Biochemist: Which surface of the target does the binder cover?

Structural biologist: An exposed strand and the neighboring helix of an ACT domain-containing protein from an unclassified Devosia. Nothing here is measured: structures and binding effects are all model predictions.

Biochemist: Here is the target: MPADVVVSNNLSEKFTVIEVSGLDRTGLLHSLTREISDLNLTIGSAHIGTYGEKAVDVFYVTDLTGQKIASKPRQRKIHAALLDVFNPKPVEERAKAVNS

And the starting minibinder: NPNYKETLIIFMFYEEDGKKKSALGFERDKNGKYYFEELIFEDGELTLLSKKEVSKEEYEKRLKEAEEYMKNQ

Predicted structure:
């Protein structure tokens, strides 16, 4: 089913909240955290949910200076990059790291 | 019987070298069981170090301590 990403600055005083949902798969969480790291975001916490075949993950993030992501172009880049994680290109190398 | 699992992960950061960070996981599953997880987050890679079942009471106690840590960041 379709993947979705919602970036919001209205749900937390200190964090930009990123909700990601879509079809669950092996290695999905690690692909998401890898991409968040590559986007130069700091993760404070995350709620990871699996409901049948659907994943719903909520990340509480800041930039590297501890501030919310206010830049609209950066929010759009984050949205696009995380949505792309749900494309059908498996991440076998990340799955190996998880299983250690 | 559906797959149901919720995990709260709280990231705690090492400032010393800036490259390795610890995280704590607080998992509940469809059978009402509670688990405590220890993880390392390094260069975008999340690695599970340990996972053990704990009582609901211990889960809630450790979760409260971790949430207080987050508030003091």
């Amino acid at each position: 089913m379709p993947a979705d990403v919602v970036v919001s600055n209205n749900l937390s005083e200190k964090f930009t909240v990123i909700e990601v949902s879509g079809l669950d798969r092996t290695g999905l969480l690690h692909s998401l955290t890898r991409e968040i790291s590559d986007l130069n975001l700091t993760i404070g916490s995350a709620h990871i949910g699996t409901y049948g075949e659907k994943a719903v993950d909520v990340f509480y993030v800041t930039d590297l200076t501890g501030q919310k992501i206010a830049s609209k172009p950066r929010q759009r880049k984050i949205h696009a990059a995380l949505l792309d994680v749900f494309n059908p290109k498996p991440v076998e190398e990340r799955a190996k790291a998880v299983n250690s | 019987n559906p797959n149901y699992k919720e995990t709260l992960i709280i990231f705690m950061f090492y400032e010393e070298d800036g490259k390795k960070k610890s995280a704590l996981g607080f998992e509940r599953d469809k059978n009402g069981k509670y688990y405590f997880e220890e993880l390392i987050f390094e260069d975008g890679e999340l690695t599970l170090l340990s996972k053990k079942e704990v009582s609901k009471e211990e889960y809630e106690k450790r979760l409260k301590e971790a949430e207080e840590y987050m508030k003091n960041q």

How do they meet?

Structural biologist: The binder's first strand and the loop before it pair with the target's backbone from Gly44 to Gly52. Binder Phe41, Gly44, Glu45 and Leu46 meet the helix at target His30, Thr33 and Arg34. Each round changes the working design, the best so far, and is compared with it.

Biochemist: What does p.Phe41Arg/p.Leu48Met do to the binder?

Structural biologist: It is expected to hurt badly, and no reliable complex emerges. Binder Phe41 rests against target Thr33, while binder Leu48 makes no lasting contact. Replacing that ring with a charge may be the problem, though the changes aren't separated.

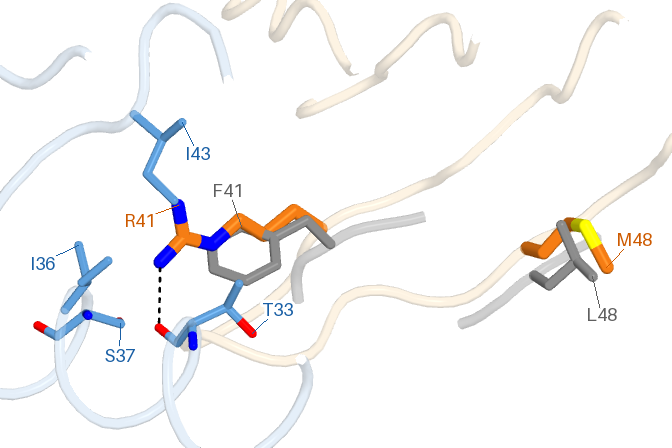
p.Phe41Arg/p.Leu48Met near target Thr33, Ile36, Ser37 and Ile43, with old side chains gray, new ones orange and target residues blue. Here and below, any dashes link polar atoms that lie close in one sampled model; the text counts only contacts that most of the models share.

Biochemist: And p.Leu46Arg/p.Thr47Pro?

Structural biologist: A much poorer predicted binder, with no dependable placement. Binder Leu46 makes a backbone hydrogen bond to target His30. Arginine adds charge there, and proline at the otherwise uninvolved position 47 could distort the binder's fourth strand.

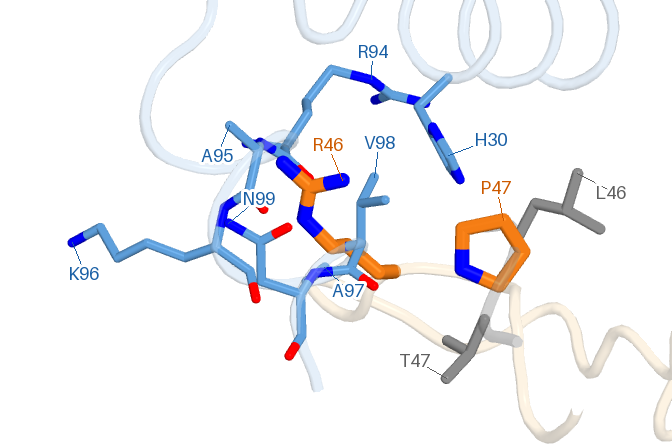
p.Leu46Arg/p.Thr47Pro laid onto the earlier pose, with target His30 and Arg94 through Asn99.

Biochemist: What about p.Phe13Tyr/p.Leu46Asp?

Structural biologist: The pair is computed to be very unfavorable, leaving the docking uncertain. Binder Phe13 lies against target Ile43, so tyrosine brings a hydroxyl toward a greasy neighbor, while aspartate puts a charge by the helix. Either could be responsible.

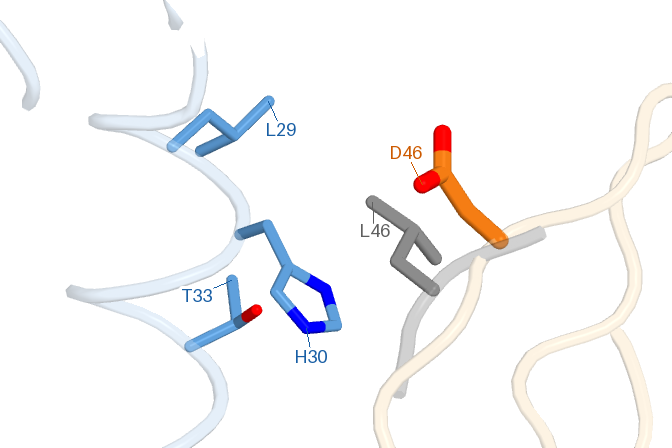
p.Leu46Asp with target Leu29, His30 and Thr33.

Biochemist: p.Phe41Thr by itself?

Structural biologist: That is expected to hurt, and the binder finds no clear seat. A small, polar threonine probably cannot cover target Thr33 as the ring does.

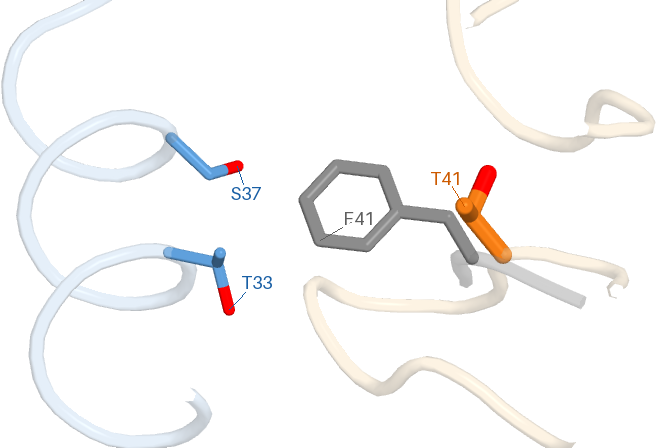
p.Phe41Thr beside target Thr33 and Ser37.

Biochemist: How does p.Ile10His/p.Leu46Asn fare?

Structural biologist: It gives a far poorer predicted binder, without a trustworthy pose. Binder Ile10 only grazes target Gly44 and Ser45, and Leu46 sits at target His30. Both become polar, so the blame can't be assigned.

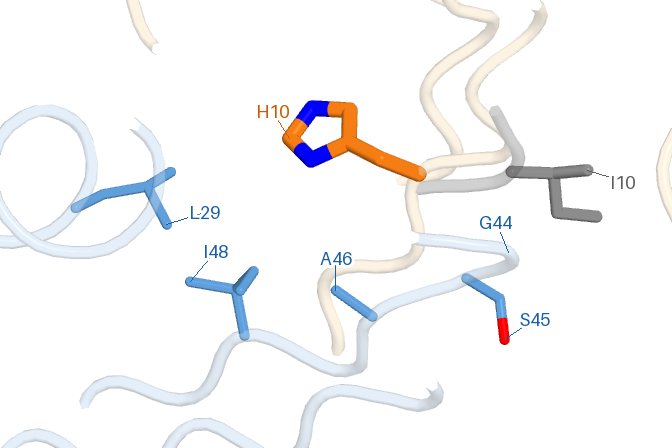
p.Ile10His laid onto the earlier pose, with target Leu29, Gly44, Ser45, Ala46 and Ile48.

Biochemist: What comes of p.Ile9Val?

Structural biologist: It is expected to help greatly and enters the working design. Binder Ile9 pairs its backbone with target Ala46, whereas Val9 leans on target His47. Binder Glu6 now pairs with target Thr50, and Leu8 with target Ile48. The strand has slid by one residue, so the gain may come from the new pairing register more than from valine's own contact.

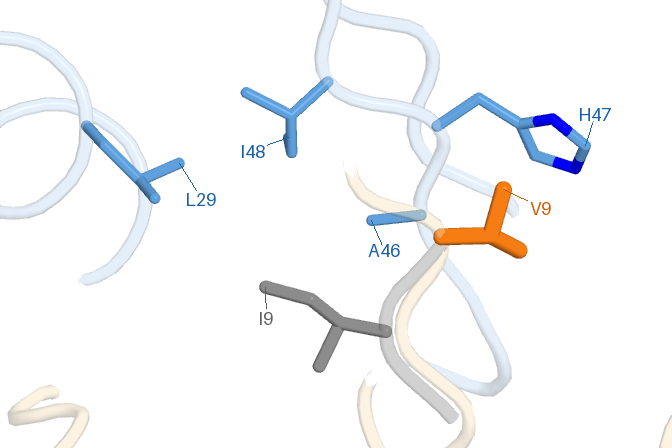
p.Ile9Val with target Leu29, Ala46, His47 and Ile48.

Biochemist: And p.Lys71Ala?

Structural biologist: It is computed to be neutral, so lysine stays. This position in the binder's helix hydrogen-bonds to target Lys14 through backbone, which alanine does equally well.

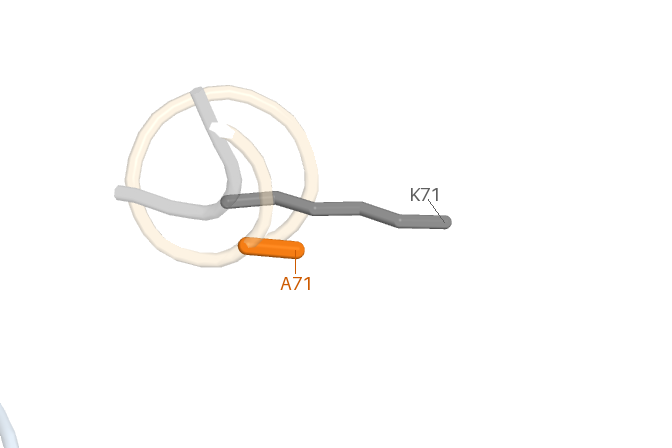
p.Lys71Ala, with no target residue close enough to draw.

Biochemist: What about p.Lys5Ser/p.Met12Phe?

Structural biologist: This is a better predicted binder, and both changes carry forward. Binder Ser5 still touches target Tyr51 but lacks lysine's hydrogen bond. Phe12 keeps methionine's contacts with target Ile43 and Gly44 and also covers Ser45, plausibly because a flat ring lies well over small residues. Binder Leu46 gains packing against target Leu29.

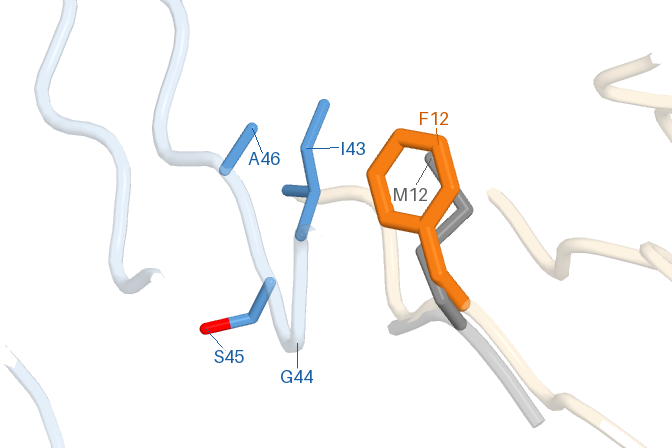
p.Met12Phe with target Ile43, Gly44, Ser45 and Ala46.

Biochemist: Then p.Glu6Asp/p.Phe12Met?

Structural biologist: That is computed to be unfavorable. Binder Asp6 preserves the backbone bond to target Thr50, but Met12 gives up target Ser45. This fits a benefit from the ring, although the shortened acid could also contribute.

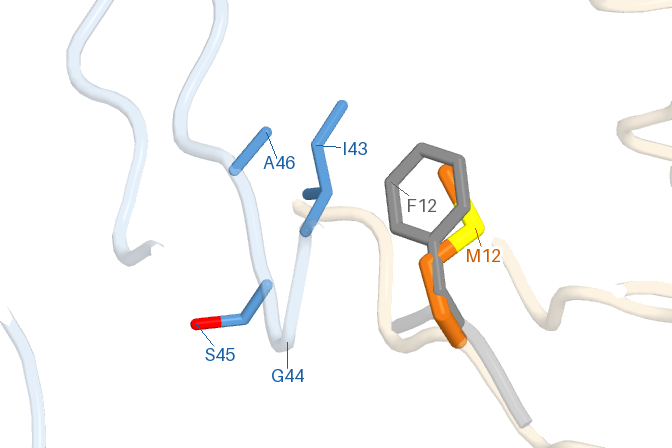
p.Phe12Met with target Ile43, Gly44, Ser45 and Ala46.

Biochemist: What happens with p.Ile10Ala/p.Asp43Tyr?

Structural biologist: It is expected to hurt severely. Binder position 10 loses its backbone bond to target Ala46, and Tyr43, like the aspartate, only skims the helix near target Ser37. The binder shifts, pairing Thr7 with target Thr50 and Val9 with target Ile48. Alanine's weaker preference for strands may contribute.

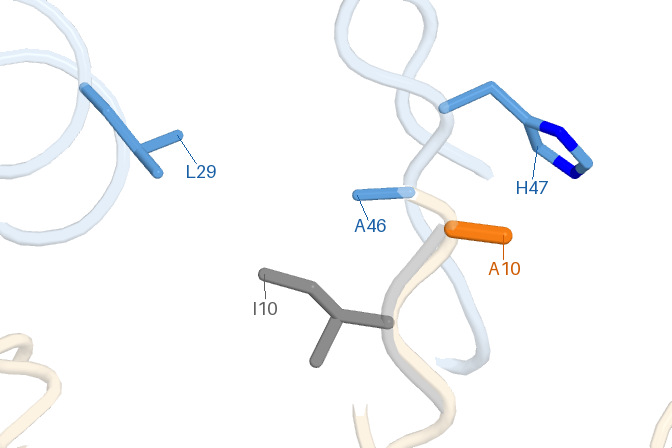
p.Ile10Ala with target Leu29, Ala46 and His47.

Biochemist: And p.Lys71Arg?

Structural biologist: It is expected to make little difference and isn't kept. Binder Lys71 now just brushes target Lys14. Arg71 and Asn72 make backbone hydrogen bonds to it, apparently to little effect.

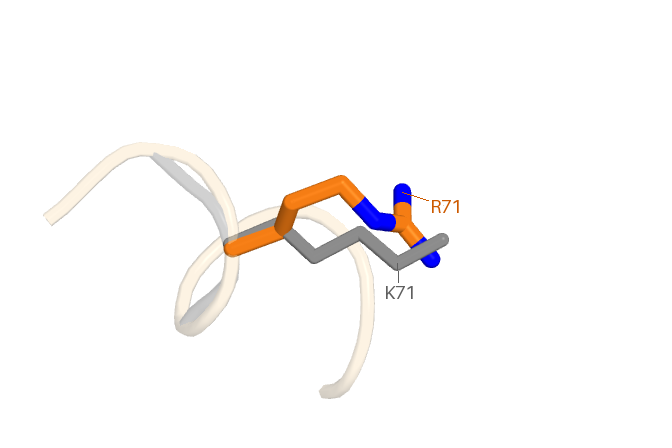
p.Lys71Arg, with no target residue near enough to show.

Biochemist: What does p.Leu46Asn do alone?

Structural biologist: It makes a much poorer predicted binder. Asparagine loses leucine's contacts with target Leu29 and His30, and binder Phe41 comes away from target Thr33 and Ile43. The nonpolar leucine seems to anchor this whole patch, which also fits the earlier rounds with arginine, aspartate and asparagine here.

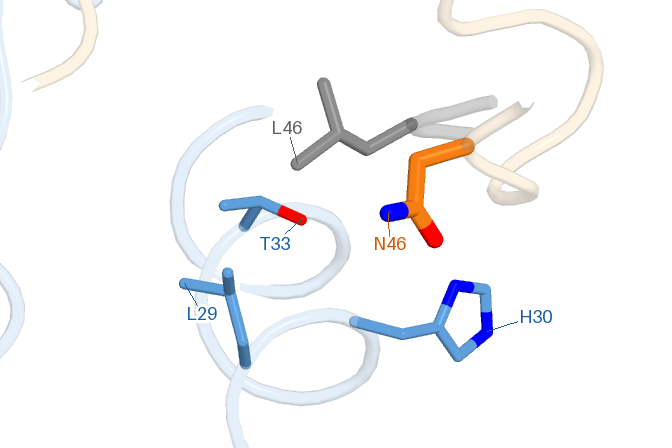
p.Leu46Asn with target Leu29, His30 and Thr33.

Biochemist: How about p.Ile10Trp/p.Phe11Leu?

Structural biologist: The pair is computed to be about neutral, and the working design stands. The strand slides: binder Trp10 lies against target His47, while Leu11, in place of a ring on target Ser45, takes over the pairing with target Ala46 and touches Ile48. Gains and losses may cancel.

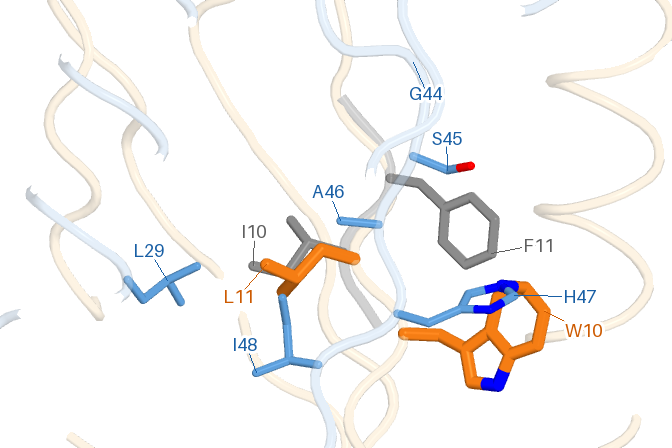
p.Ile10Trp/p.Phe11Leu with target Leu29 and Gly44 through Ile48.

Biochemist: And p.Phe41Leu?

Structural biologist: It is a comparable predicted binder, so phenylalanine remains. Leucine has only slight contact with target Thr33 and Ile43, where the ring packs. Set beside threonine, that suggests a sizable nonpolar side chain is enough.

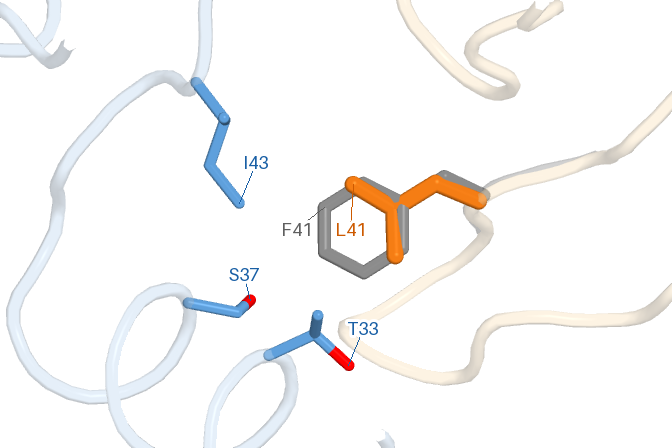
p.Phe41Leu with target Thr33, Ser37 and Ile43.

Biochemist: What of p.Glu67Asp/p.Lys71Asn?

Structural biologist: Little effect is expected, and neither change is adopted. Binder position 67 has no persistent contact either way, and Asn71 loses only a glancing one with target Lys14.

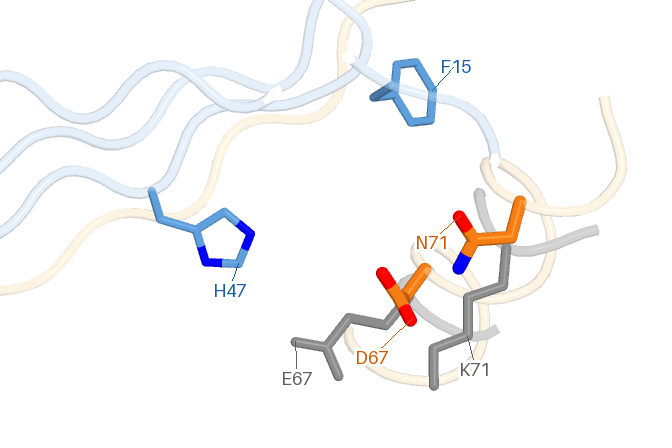
p.Glu67Asp/p.Lys71Asn with target Phe15 and His47.

Biochemist: And p.Phe12Val/p.Glu45Leu?

Structural biologist: That is computed to be strongly unfavorable, with no convincing complex. It removes both the binder's ring over target Ile43 to Ser45 and Glu45's salt bridge with target Arg34. Either loss could matter.

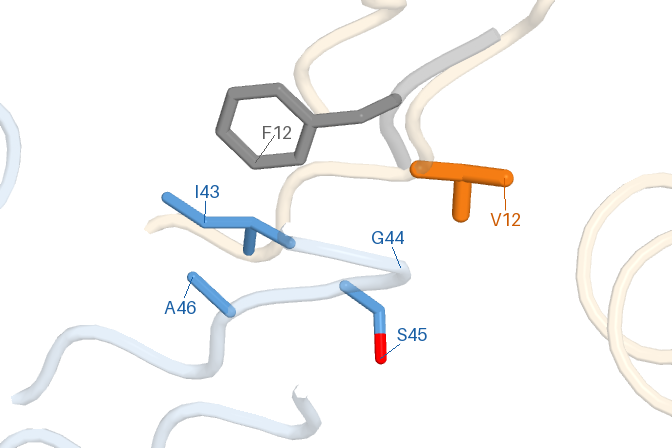
p.Phe12Val laid onto the earlier pose, with target Ile43 through Ala46.

Biochemist: What does p.Glu6Tyr/p.Leu24Arg bring?

Structural biologist: It is expected to help, and both join the working design. Binder Tyr6 packs against target Tyr51, ring to ring, as Ser5 leaves it. The strand slides, so Thr7 inherits Glu6's pairing with target Thr50, Val9 pairs with target Ile48, and Ile10 meets target His47. Position 24 has no stable target contact before or after, making tyrosine the likelier cause, though that is unproven.

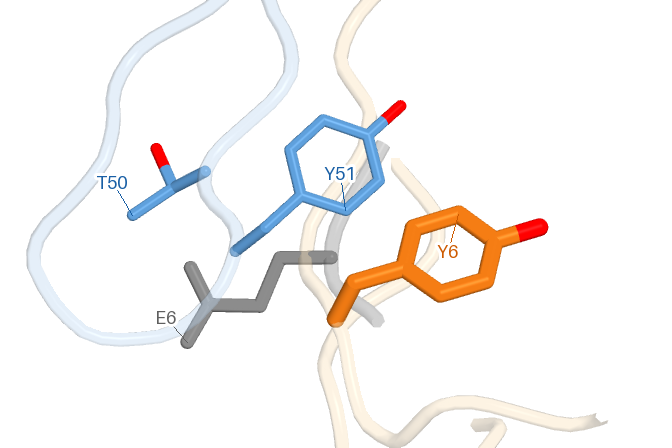
p.Glu6Tyr with target Thr50 and Tyr51, the old binder laid onto the new pose.

Biochemist: What about p.Ile10Val/p.Phe11Ala?

Structural biologist: A poorer predicted binder. Val10 still touches target His47 and Ala11 still pairs with target Ala46, but binder Phe11's packing against target Leu29 and Ile48 disappears. Uncovering that hydrophobic patch is the probable cost.

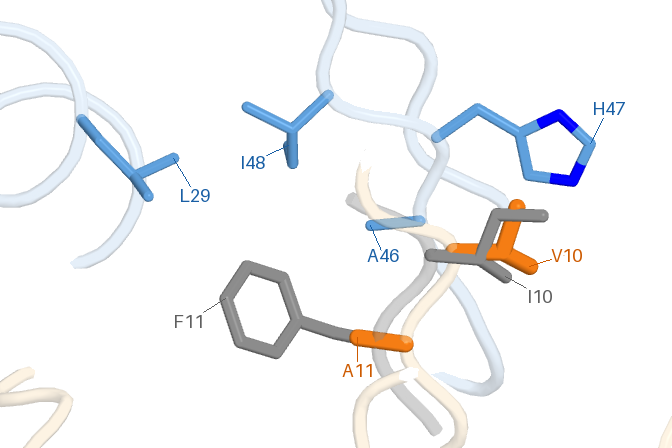
p.Ile10Val/p.Phe11Ala with target Leu29, Ala46, His47 and Ile48.

Biochemist: And p.Val9Met?

Structural biologist: It is expected to hurt. Methionine keeps the backbone bond to target Ile48 and adds packing there, while binder Met70 gains target Phe15 and Lys20 loses target Thr42. These contacts don't clearly explain the result.

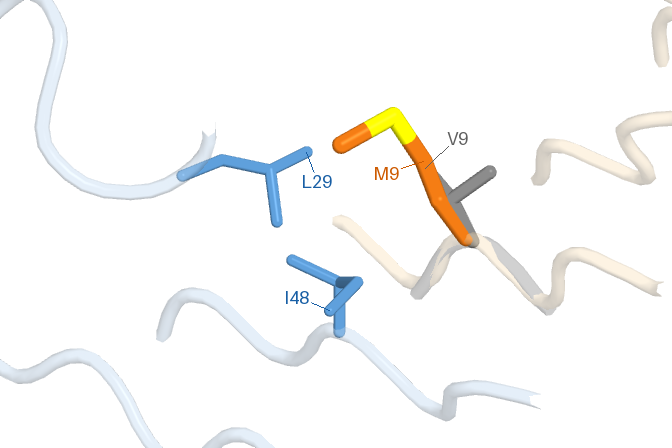
p.Val9Met with target Leu29 and Ile48.

Biochemist: Which design is best overall?

Structural biologist: The one carrying p.Lys5Ser/p.Glu6Tyr/p.Ile9Val/p.Met12Phe/p.Leu24Arg, a far better predicted binder than the start, with a confidently modelled interface.

Its sequence is: NPNYSYTLVIFFFYEEDGKKKSARGFERDKNGKYYFEELIFEDGELTLLSKKEVSKEEYEKRLKEAEEYMKNQ

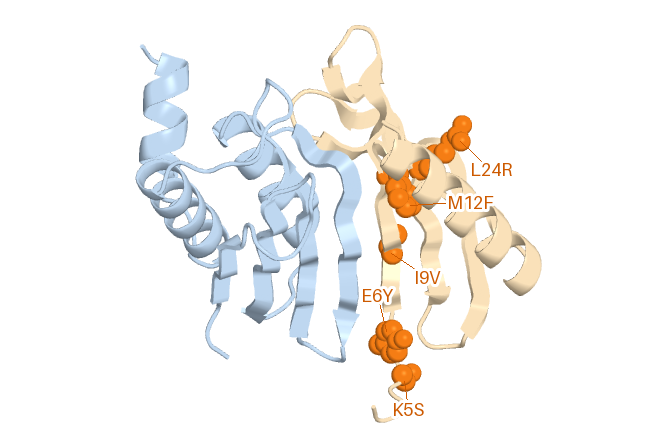
The whole final complex, with the target pale blue, the binder pale orange and side chains that differ from the start as orange spheres.

Biochemist: So what does this target want from a binder?

Structural biologist: The predictions favor a strand paired along its exposed edge, with binder Thr7, Val9, Phe11 and Phe13 opposite target Thr50, Ile48, Ala46 and Gly44. Valine does better at position 9 than isoleucine or methionine. Rings appear to suit position 6 against target Tyr51, 11 against Leu29 and Ile48, 12 over Ser45, and 13 by Ile43, though the changes here all come in pairs.

At the target's helix, they favor leucine at binder position 46, phenylalanine or leucine at 41 and, less certainly, glutamate at 45 facing target Arg34. Position 71 tolerates varied side chains. They argue against polar or charged residues at 41 and 46 and against stripping bulk from the pairing strand's middle, where even a small change can move the register and give its residues new partners.